# Reading a minibinder's interface with gamma-glutamylcyclotransferase

The target, gamma-glutamylcyclotransferase from a Hyphomicrobiaceae bacterium: MANTRLLFVYGTLMSTARAAMGTGERARLDGVSRVVGPARVAGHLFDLGAYPGLVVKVAGGGGSGFVDGELRELHDEGAVFSWLDRYEGIDPIAPDDSEYRRELRKAWLTASGTEQHDALMAWVYIYQGPLDSAHLIASGRWPG

The starting binder, 63 residues long: MKRPLTKEELKRAIKKMLKDLEFLEEVIEENPGDGDSDEVKRAVRAYLKTAAAIAKLEEELNQ

In silico complex, binder last:
């Protein structure tokens, strides 16, 4: 089973996010990780109101097929996920009923210089809740 | 330019922000040695900001 210290964030946990939601979690994450750089992951981004959700498969496609965000290197991934999974609404007793699931996915750094990087394996929180009232963010970038 | 949230979006936001408060309470309670530490002071400020944001969302939900 592959494991990594990399986490891809694309919403309220991004270092550039300014919304009140996630304020404590962003600060905690900053204390236990460092920003590696901007990155993207294959998928589709939906506006859930106060926060976004990344989904991997969407019938009919949509947008660019990539979600923009940032990679973070965690100092102690086990310790971080013990609280971050709760913030993301993962119920360890009923993971299929949780709003998000955490999966390893390929991510590509998008920083200037060498944009043709090999894929890095990173943890991503994938949205698995309802989408019938959600709006696709065609750009793949959540501005907040 | 922020759009108004629907009632369902407000409920979900409030639910997640209540989890933020739980996390911040844990940070404050798990630092029993020095209530004036910078970490505790930052957590208290974040707690107050989050609580105020929840109250605002609850007002919007109840209109």
């Amino acid at each position: 089973m592959a494991n990594t210290r990399l986490l891809f964030v694309y919403g309220t946990l991004m270092s550039t996010a300014r919304a009140a939601m996630g304020t404590g979690e962003r600060a905690r994450l900053d204390g236990v990780s460092r920003v590696v750089g901007p990155a993207r992951v294959a998928g589709h981004l939906f506006d859930l109101g106060a926060y976004p959700g990344l989904v991997v498969k969407v019938a009919g496609g949509g947008g660019s097929g990539f979600v923009d965000g940032e990679l973070r290197e965690l100092h102690d991934e086990g310790a971080v996920f013990s609280w971050l999974d709760r913030y993301e609404g993962i119920d360890p007793i009923a993971p299929d009923d949780s709003e998000y699931r955490r999966e390893l996915r390929k991510a590509w750094l998008t920083a200037s210089g060498t944009e043709q990087h090999d894929a890095l394996m990173a943890w991503v929180y994938i949205y698995q809740g309802p989408l019938d009232s959600a709006h696709l963010i065609a750009s793949g970038r959540w501005p907040g | 330019m922020k759009r108004p949230l629907t009632k369902e979006e407000l409920k979900r936001a409030i639910k997640k922000m209540l989890k933020d408060l739980e996390f911040l309470e844990e940070v404050i309670e798990e630092n029993p040695g020095d209530g004036d530490s910078d970490e505790v002071k930052r957590a208290v400020r974040a707690y107050l900001k989050t609580a105020a944001a929840i109250a605002k969302l609850e007002e919007e939900l109840n209109q």

The site includes the target's stretch from Arg18 to Arg28, its segment from Asp47 to Tyr51, and a helix bearing Trp83, Arg86 and Tyr87. The binder meets it mainly through its first helix and the preceding loop.

However plausible they look, all structures and binding effects here are predictions, not measurements. Each variant makes replacements in the best design so far and is compared with it.

## The binder's opening loop and first helix

Q: True or false: arginine 3 to tryptophan, with phenylalanine 23 to glycine, would boost affinity.

A: False; predicted affinity falls, and no reliable bound structure emerges. Arg3 had formed a salt bridge with the target's Asp47, while Phe23 lay against its Gly24 and Arg28. Glycine also tends to destabilize helices, but either replacement could be responsible.

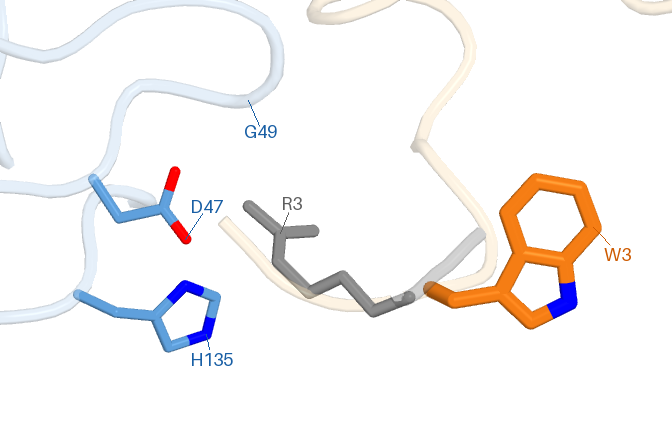
Arginine 3 to tryptophan, overlaid on the earlier pose near target Asp47, with the old side chain gray, the new one orange and target residues blue. In every panel, a dashed line is a polar contact in that particular model; the discussion ignores those that don't recur across predictions.

Q: Does valine 27 to isoleucine strengthen the binder's hold?

A: No, predicted binding stays roughly where it was. Neither side chain keeps a lasting contact, although the binder's Ala46 now meets the target's Thr23. Valine stays.

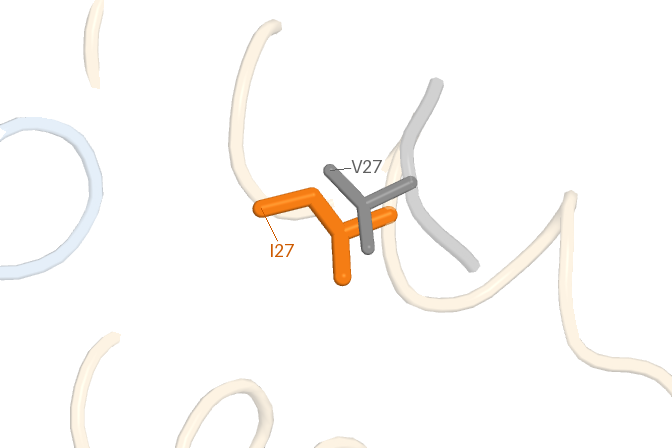
Valine 27 to isoleucine, with no target residue near enough to draw.

Q: Can I order leucine 5 to aspartate plus alanine 13 to leucine without losing binding?

A: No, predicted binding drops sharply, leaving no dependable pose. Leu5 had rested on the target's Gly49, and Ala13 had grazed its Met21 and Ala50. Charge at the first position or bulk at the second could be to blame.

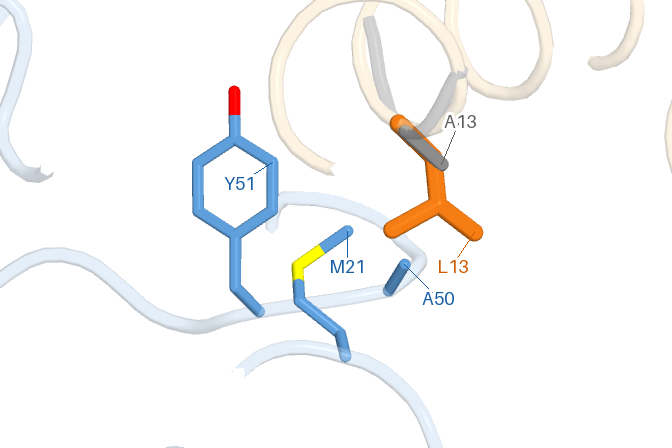
Alanine 13 to leucine, overlaid on the earlier pose beside target Met21, Ala50 and Tyr51.

Q: True or false: aspartate 20 to serine would raise affinity.

A: True, predicted affinity rises greatly, and Ser20 is carried forward. Aspartate touched the target's Tyr87 and hydrogen-bonded to its Gly22 backbone, but sat near its negative Glu25. Serine hydrogen-bonds to that glutamate, probably turning repulsion into attraction. The binder's Phe23 also reaches target Trp83, while its Glu30 and Glu39 form salt bridges with target Arg28.

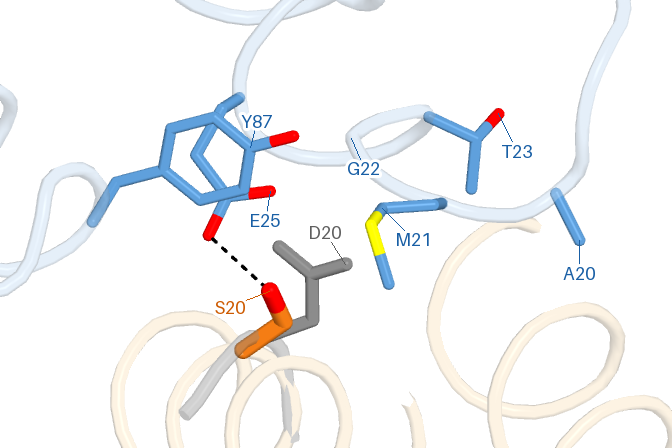
Aspartate 20 to serine, beside target Gly22, Glu25 and Tyr87.

## Around the target's Arg28, Ala50 and Tyr87

Q: Does glutamate 39 to valine tighten binding?

A: No, modelled binding is about level, so glutamate stays. Valine only brushes the target's Arg28, and the salt bridges from binder Glu39 and Glu30 both disappear. Such pairs may add little when water competes for the charges.

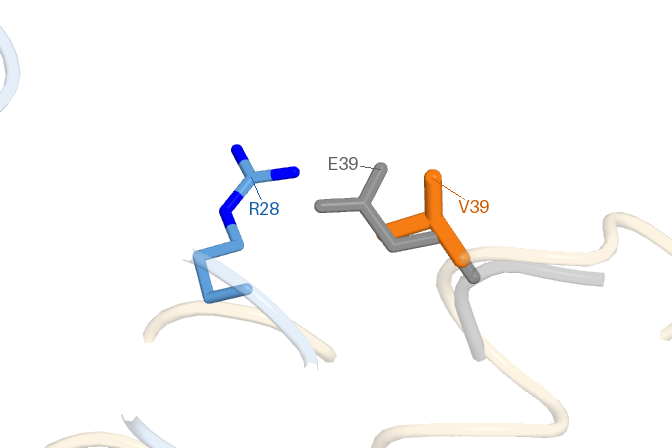
Glutamate 39 to valine, near target Arg28.

Q: Can I order alanine 13 to isoleucine and keep binding intact?

A: No, a large drop is predicted. Isoleucine presses on the target's Met21, Gly49, Ala50 and Tyr51, where alanine made only glancing contact. The binder's Arg12 and Lys16 gain polar partners, but its Glu9 leaves target Leu48 and Gly49, and Lys16 stops packing on target Tyr87. The extra bulk seems to unseat the helix.

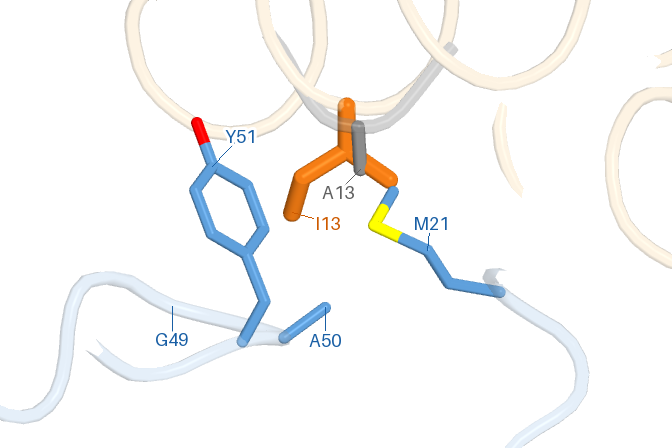
Alanine 13 to isoleucine, among target Met21, Gly49, Ala50 and Tyr51.

Q: True or false: lysine 19 to arginine, with valine 27 to isoleucine, would improve affinity.

A: True, computed affinity goes up, and both are kept. Lysine had no lasting contact, whereas arginine, rich in hydrogen-bond donors, binds the backbone of the target's Arg86 and Tyr87. Isoleucine settles against target Arg28, which valine only skimmed, though the binder's Leu24 and Ala46 lose contacts. Ile27 alone did little before Ser20 arrived, but neither replacement is isolated in this setting.

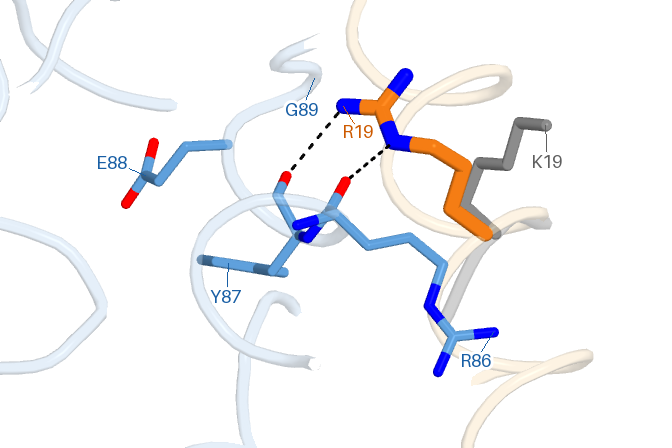
Lysine 19 to arginine, beside target Arg86 and Tyr87.

## The binder's helices near the target's Ala20, Met21 and Thr23

Q: Does lysine 49 to isoleucine, with alanine 53 to leucine, strengthen binding?

A: No, predicted binding weakens. Lys49 lay against the target's Ala20 and Thr23, but Ile49 merely grazes Ala20, and Leu53 makes no more contact than alanine did. The binder's Met17 also loses Ala20, suggesting a looser fit.

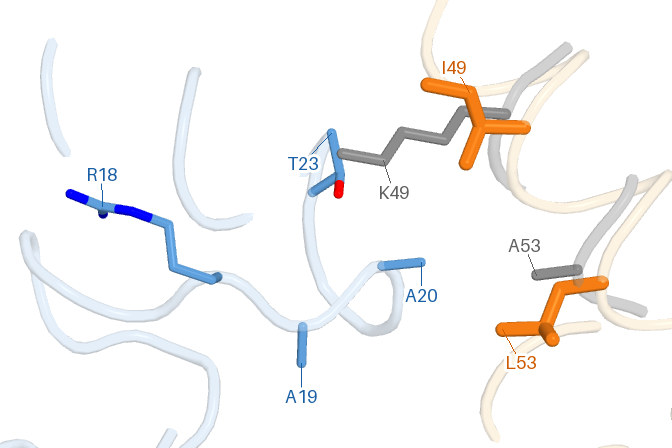
Lysine 49 to isoleucine and alanine 53 to leucine, near target Ala20 and Thr23.

Q: Can I order alanine 13 to glutamine without sacrificing binding?

A: No, binding is expected to drop. Glutamine leans on the target's Met21 and Ala50, which alanine hardly touched, and finds no hydrogen bond. As with isoleucine, size is the likely problem.

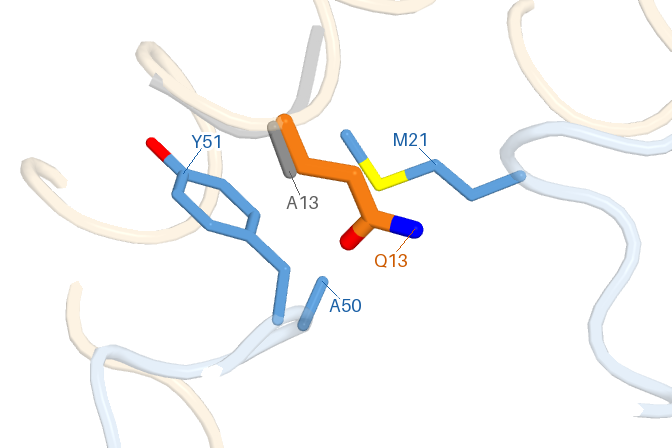
Alanine 13 to glutamine, beside target Met21, Ala50 and Tyr51.

Q: True or false: lysine 49 to isoleucine alone would boost affinity.

A: False; predicted affinity stays level, and lysine remains. Isoleucine covers the target's Ala20 and Thr23 as lysine did, so the charge appears unnecessary. The earlier pair's loss therefore points to Leu53, alone or in combination.

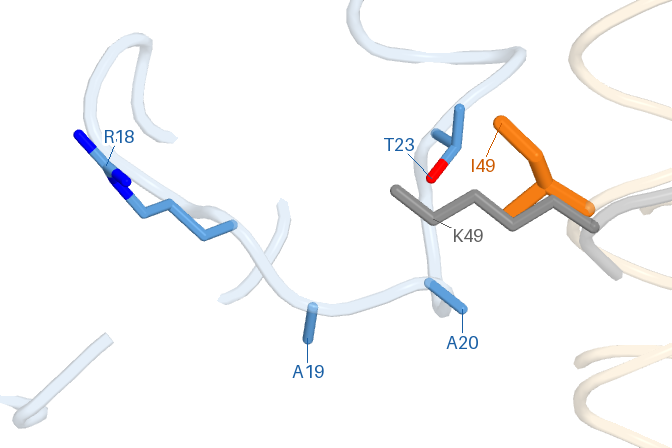
Lysine 49 to isoleucine, near target Ala20 and Thr23.

Q: Does alanine 46 to asparagine, with isoleucine 54 to valine, firm up the hold?

A: No, predicted binding is much weaker, with no trustworthy pose. Ala46 had just reached the target's Thr23 and Gly24, while Ile54 had no regular contact. Asparagine might crowd the interface, or valine might loosen the binder's fold.

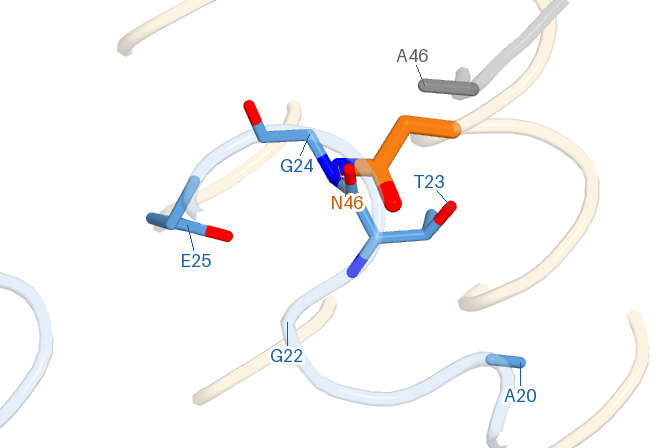
Alanine 46 to asparagine, overlaid on the earlier pose near target Thr23 and Gly24.

Q: Can I order leucine 48 to glycine without worrying about binding?

A: Yes, binding is predicted to hold steady, though leucine is retained. Neither residue engages the target consistently. Glycine could still cost the helix some stability.

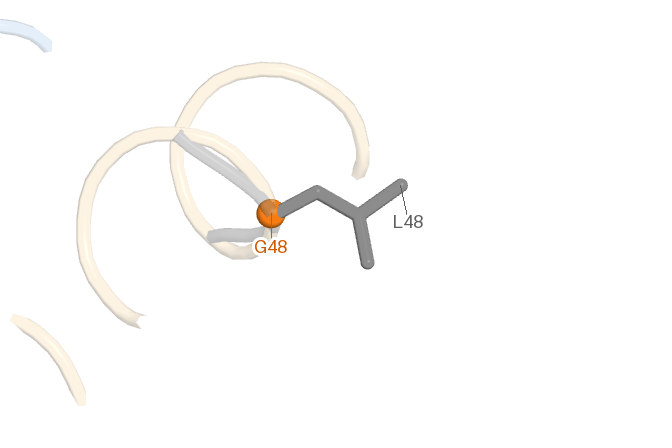
Leucine 48 to glycine, with no target residue within drawing range.

## Along the target's Asp47 and Leu48

Q: True or false: arginine 3 to tyrosine would increase affinity.

A: False; computed affinity is about unchanged, so arginine stays. Tyrosine gives up the salt bridge to the target's Asp47 and finds no stable substitute. That bridge seems dispensable here.

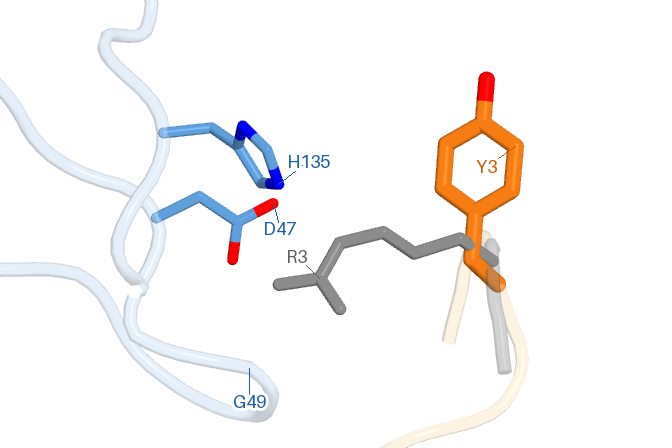
Arginine 3 to tyrosine, near target Asp47, Gly49 and His135.

Q: Does glutamate 9 to lysine strengthen binding?

A: No, modelled binding weakens. Glutamate rested on the target's Leu48 and Gly49; lysine keeps Leu48 but reaches for its Ser133, hydrogen-bonding to the backbone. The binder's Arg3 loses its salt bridge, and its Arg12 loses a hydrogen bond to the target's Leu48 backbone. Another positive charge may unsettle these arginines.

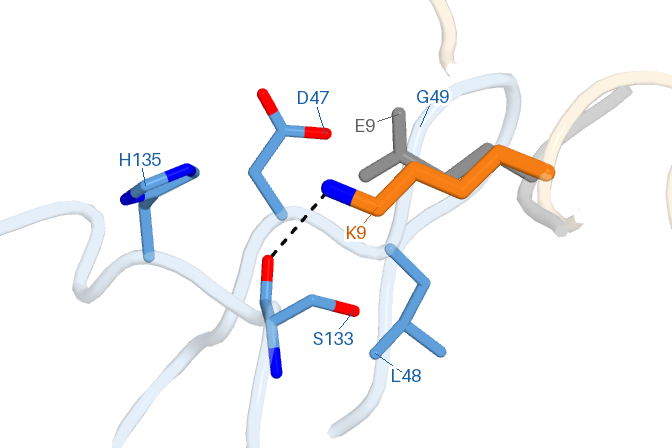
Glutamate 9 to lysine, near target Leu48, Gly49 and Ser133.

## Across the middle of the site

Q: Can I order isoleucine 27 to valine plus alanine 46 to glutamate and keep binding?

A: No, predicted binding falls. Valine loses most of isoleucine's contact with the target's Arg28. Glutamate goes beyond alanine's light touch, packing against target Thr23 and Gly24 and hydrogen-bonding to Thr23. Lost packing or added crowding could explain the result.

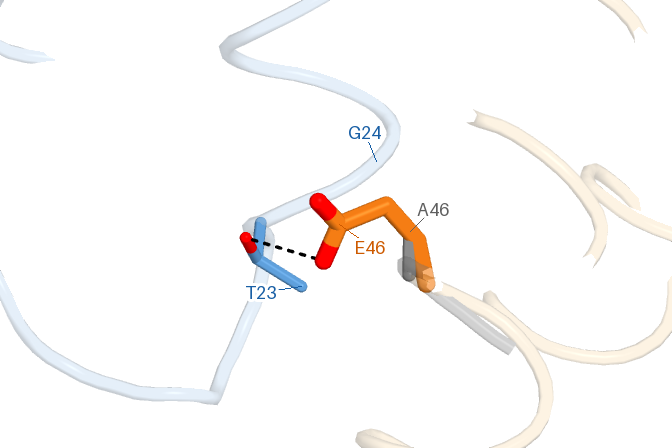
Alanine 46 to glutamate, beside target Thr23 and Gly24.

Q: True or false: alanine 13 to glutamate would lift affinity.

A: False; predicted affinity goes down. Glutamate bears on the target's Met21 and Ala50 more than alanine does, without a charged partner. Hydrophobic, polar and charged replacements have all fared worse here, suggesting a shortage of room.

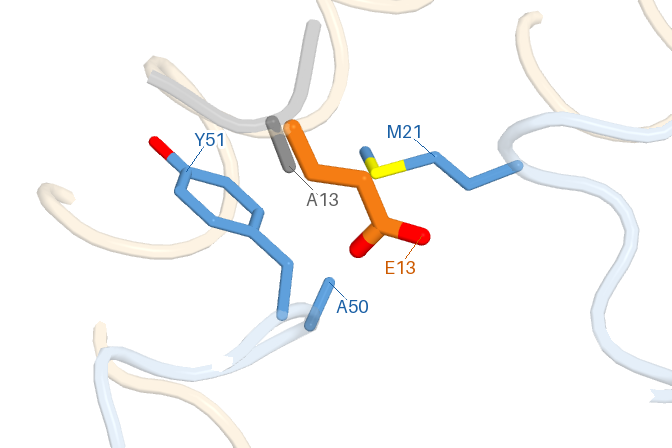
Alanine 13 to glutamate, beside target Met21, Ala50 and Tyr51.

Q: Does lysine 16 to arginine, with arginine 19 to threonine, improve the hold?

A: No, predicted binding stays about the same, and neither is kept. Arg16 reproduces lysine's contacts, including its salt bridge with the target's Glu88. Thr19 trades arginine's backbone hydrogen bonds for packing on target Arg86. Those bonds may be optional, or the replacements may offset each other.

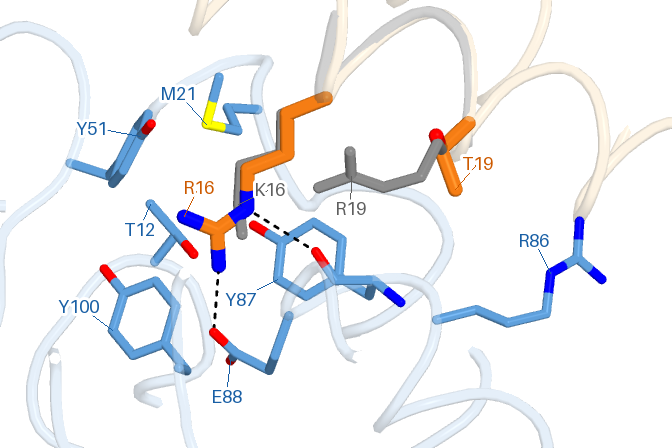
Lysine 16 to arginine and arginine 19 to threonine, near target Tyr51, Arg86, Tyr87 and Glu88.

## What this target wants

The best design carries Arg19, Ser20 and Ile27, has a confidently modelled interface, and is predicted to bind far better than the start: MKRPLTKEELKRAIKKMLRSLEFLEEIIEENPGDGDSDEVKRAVRAYLKTAAAIAKLEEELNQ

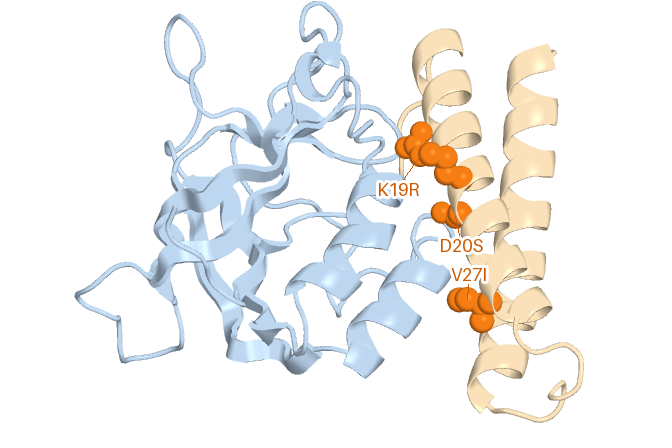
The whole final complex, with the target pale blue, the binder pale orange and side chains that differ from the start as orange spheres.

The predictions most clearly favor a small, neutral hydrogen-bond donor at binder position 20, facing the target's Glu25, and alanine at 13, facing its Met21 and Ala50. They also favor Arg19 and Ile27 as a pair.

The modelled interface further rests on a long, positive side chain at 16, spanning target Met21, Tyr51, Tyr87 and Glu88. Binder Leu5, Met17 and Phe23 supply packing, though none is tested alone, while Glu9 and Arg12 meet target Leu48. Position 49 accepts lysine or isoleucine, and the salt bridges from 3 and 39 appear optional.

The predictions argue against negative charge at 20, lysine at 9 and bulk at 13. Larger residues at 46 and 53 are also suspect, on evidence from paired replacements only.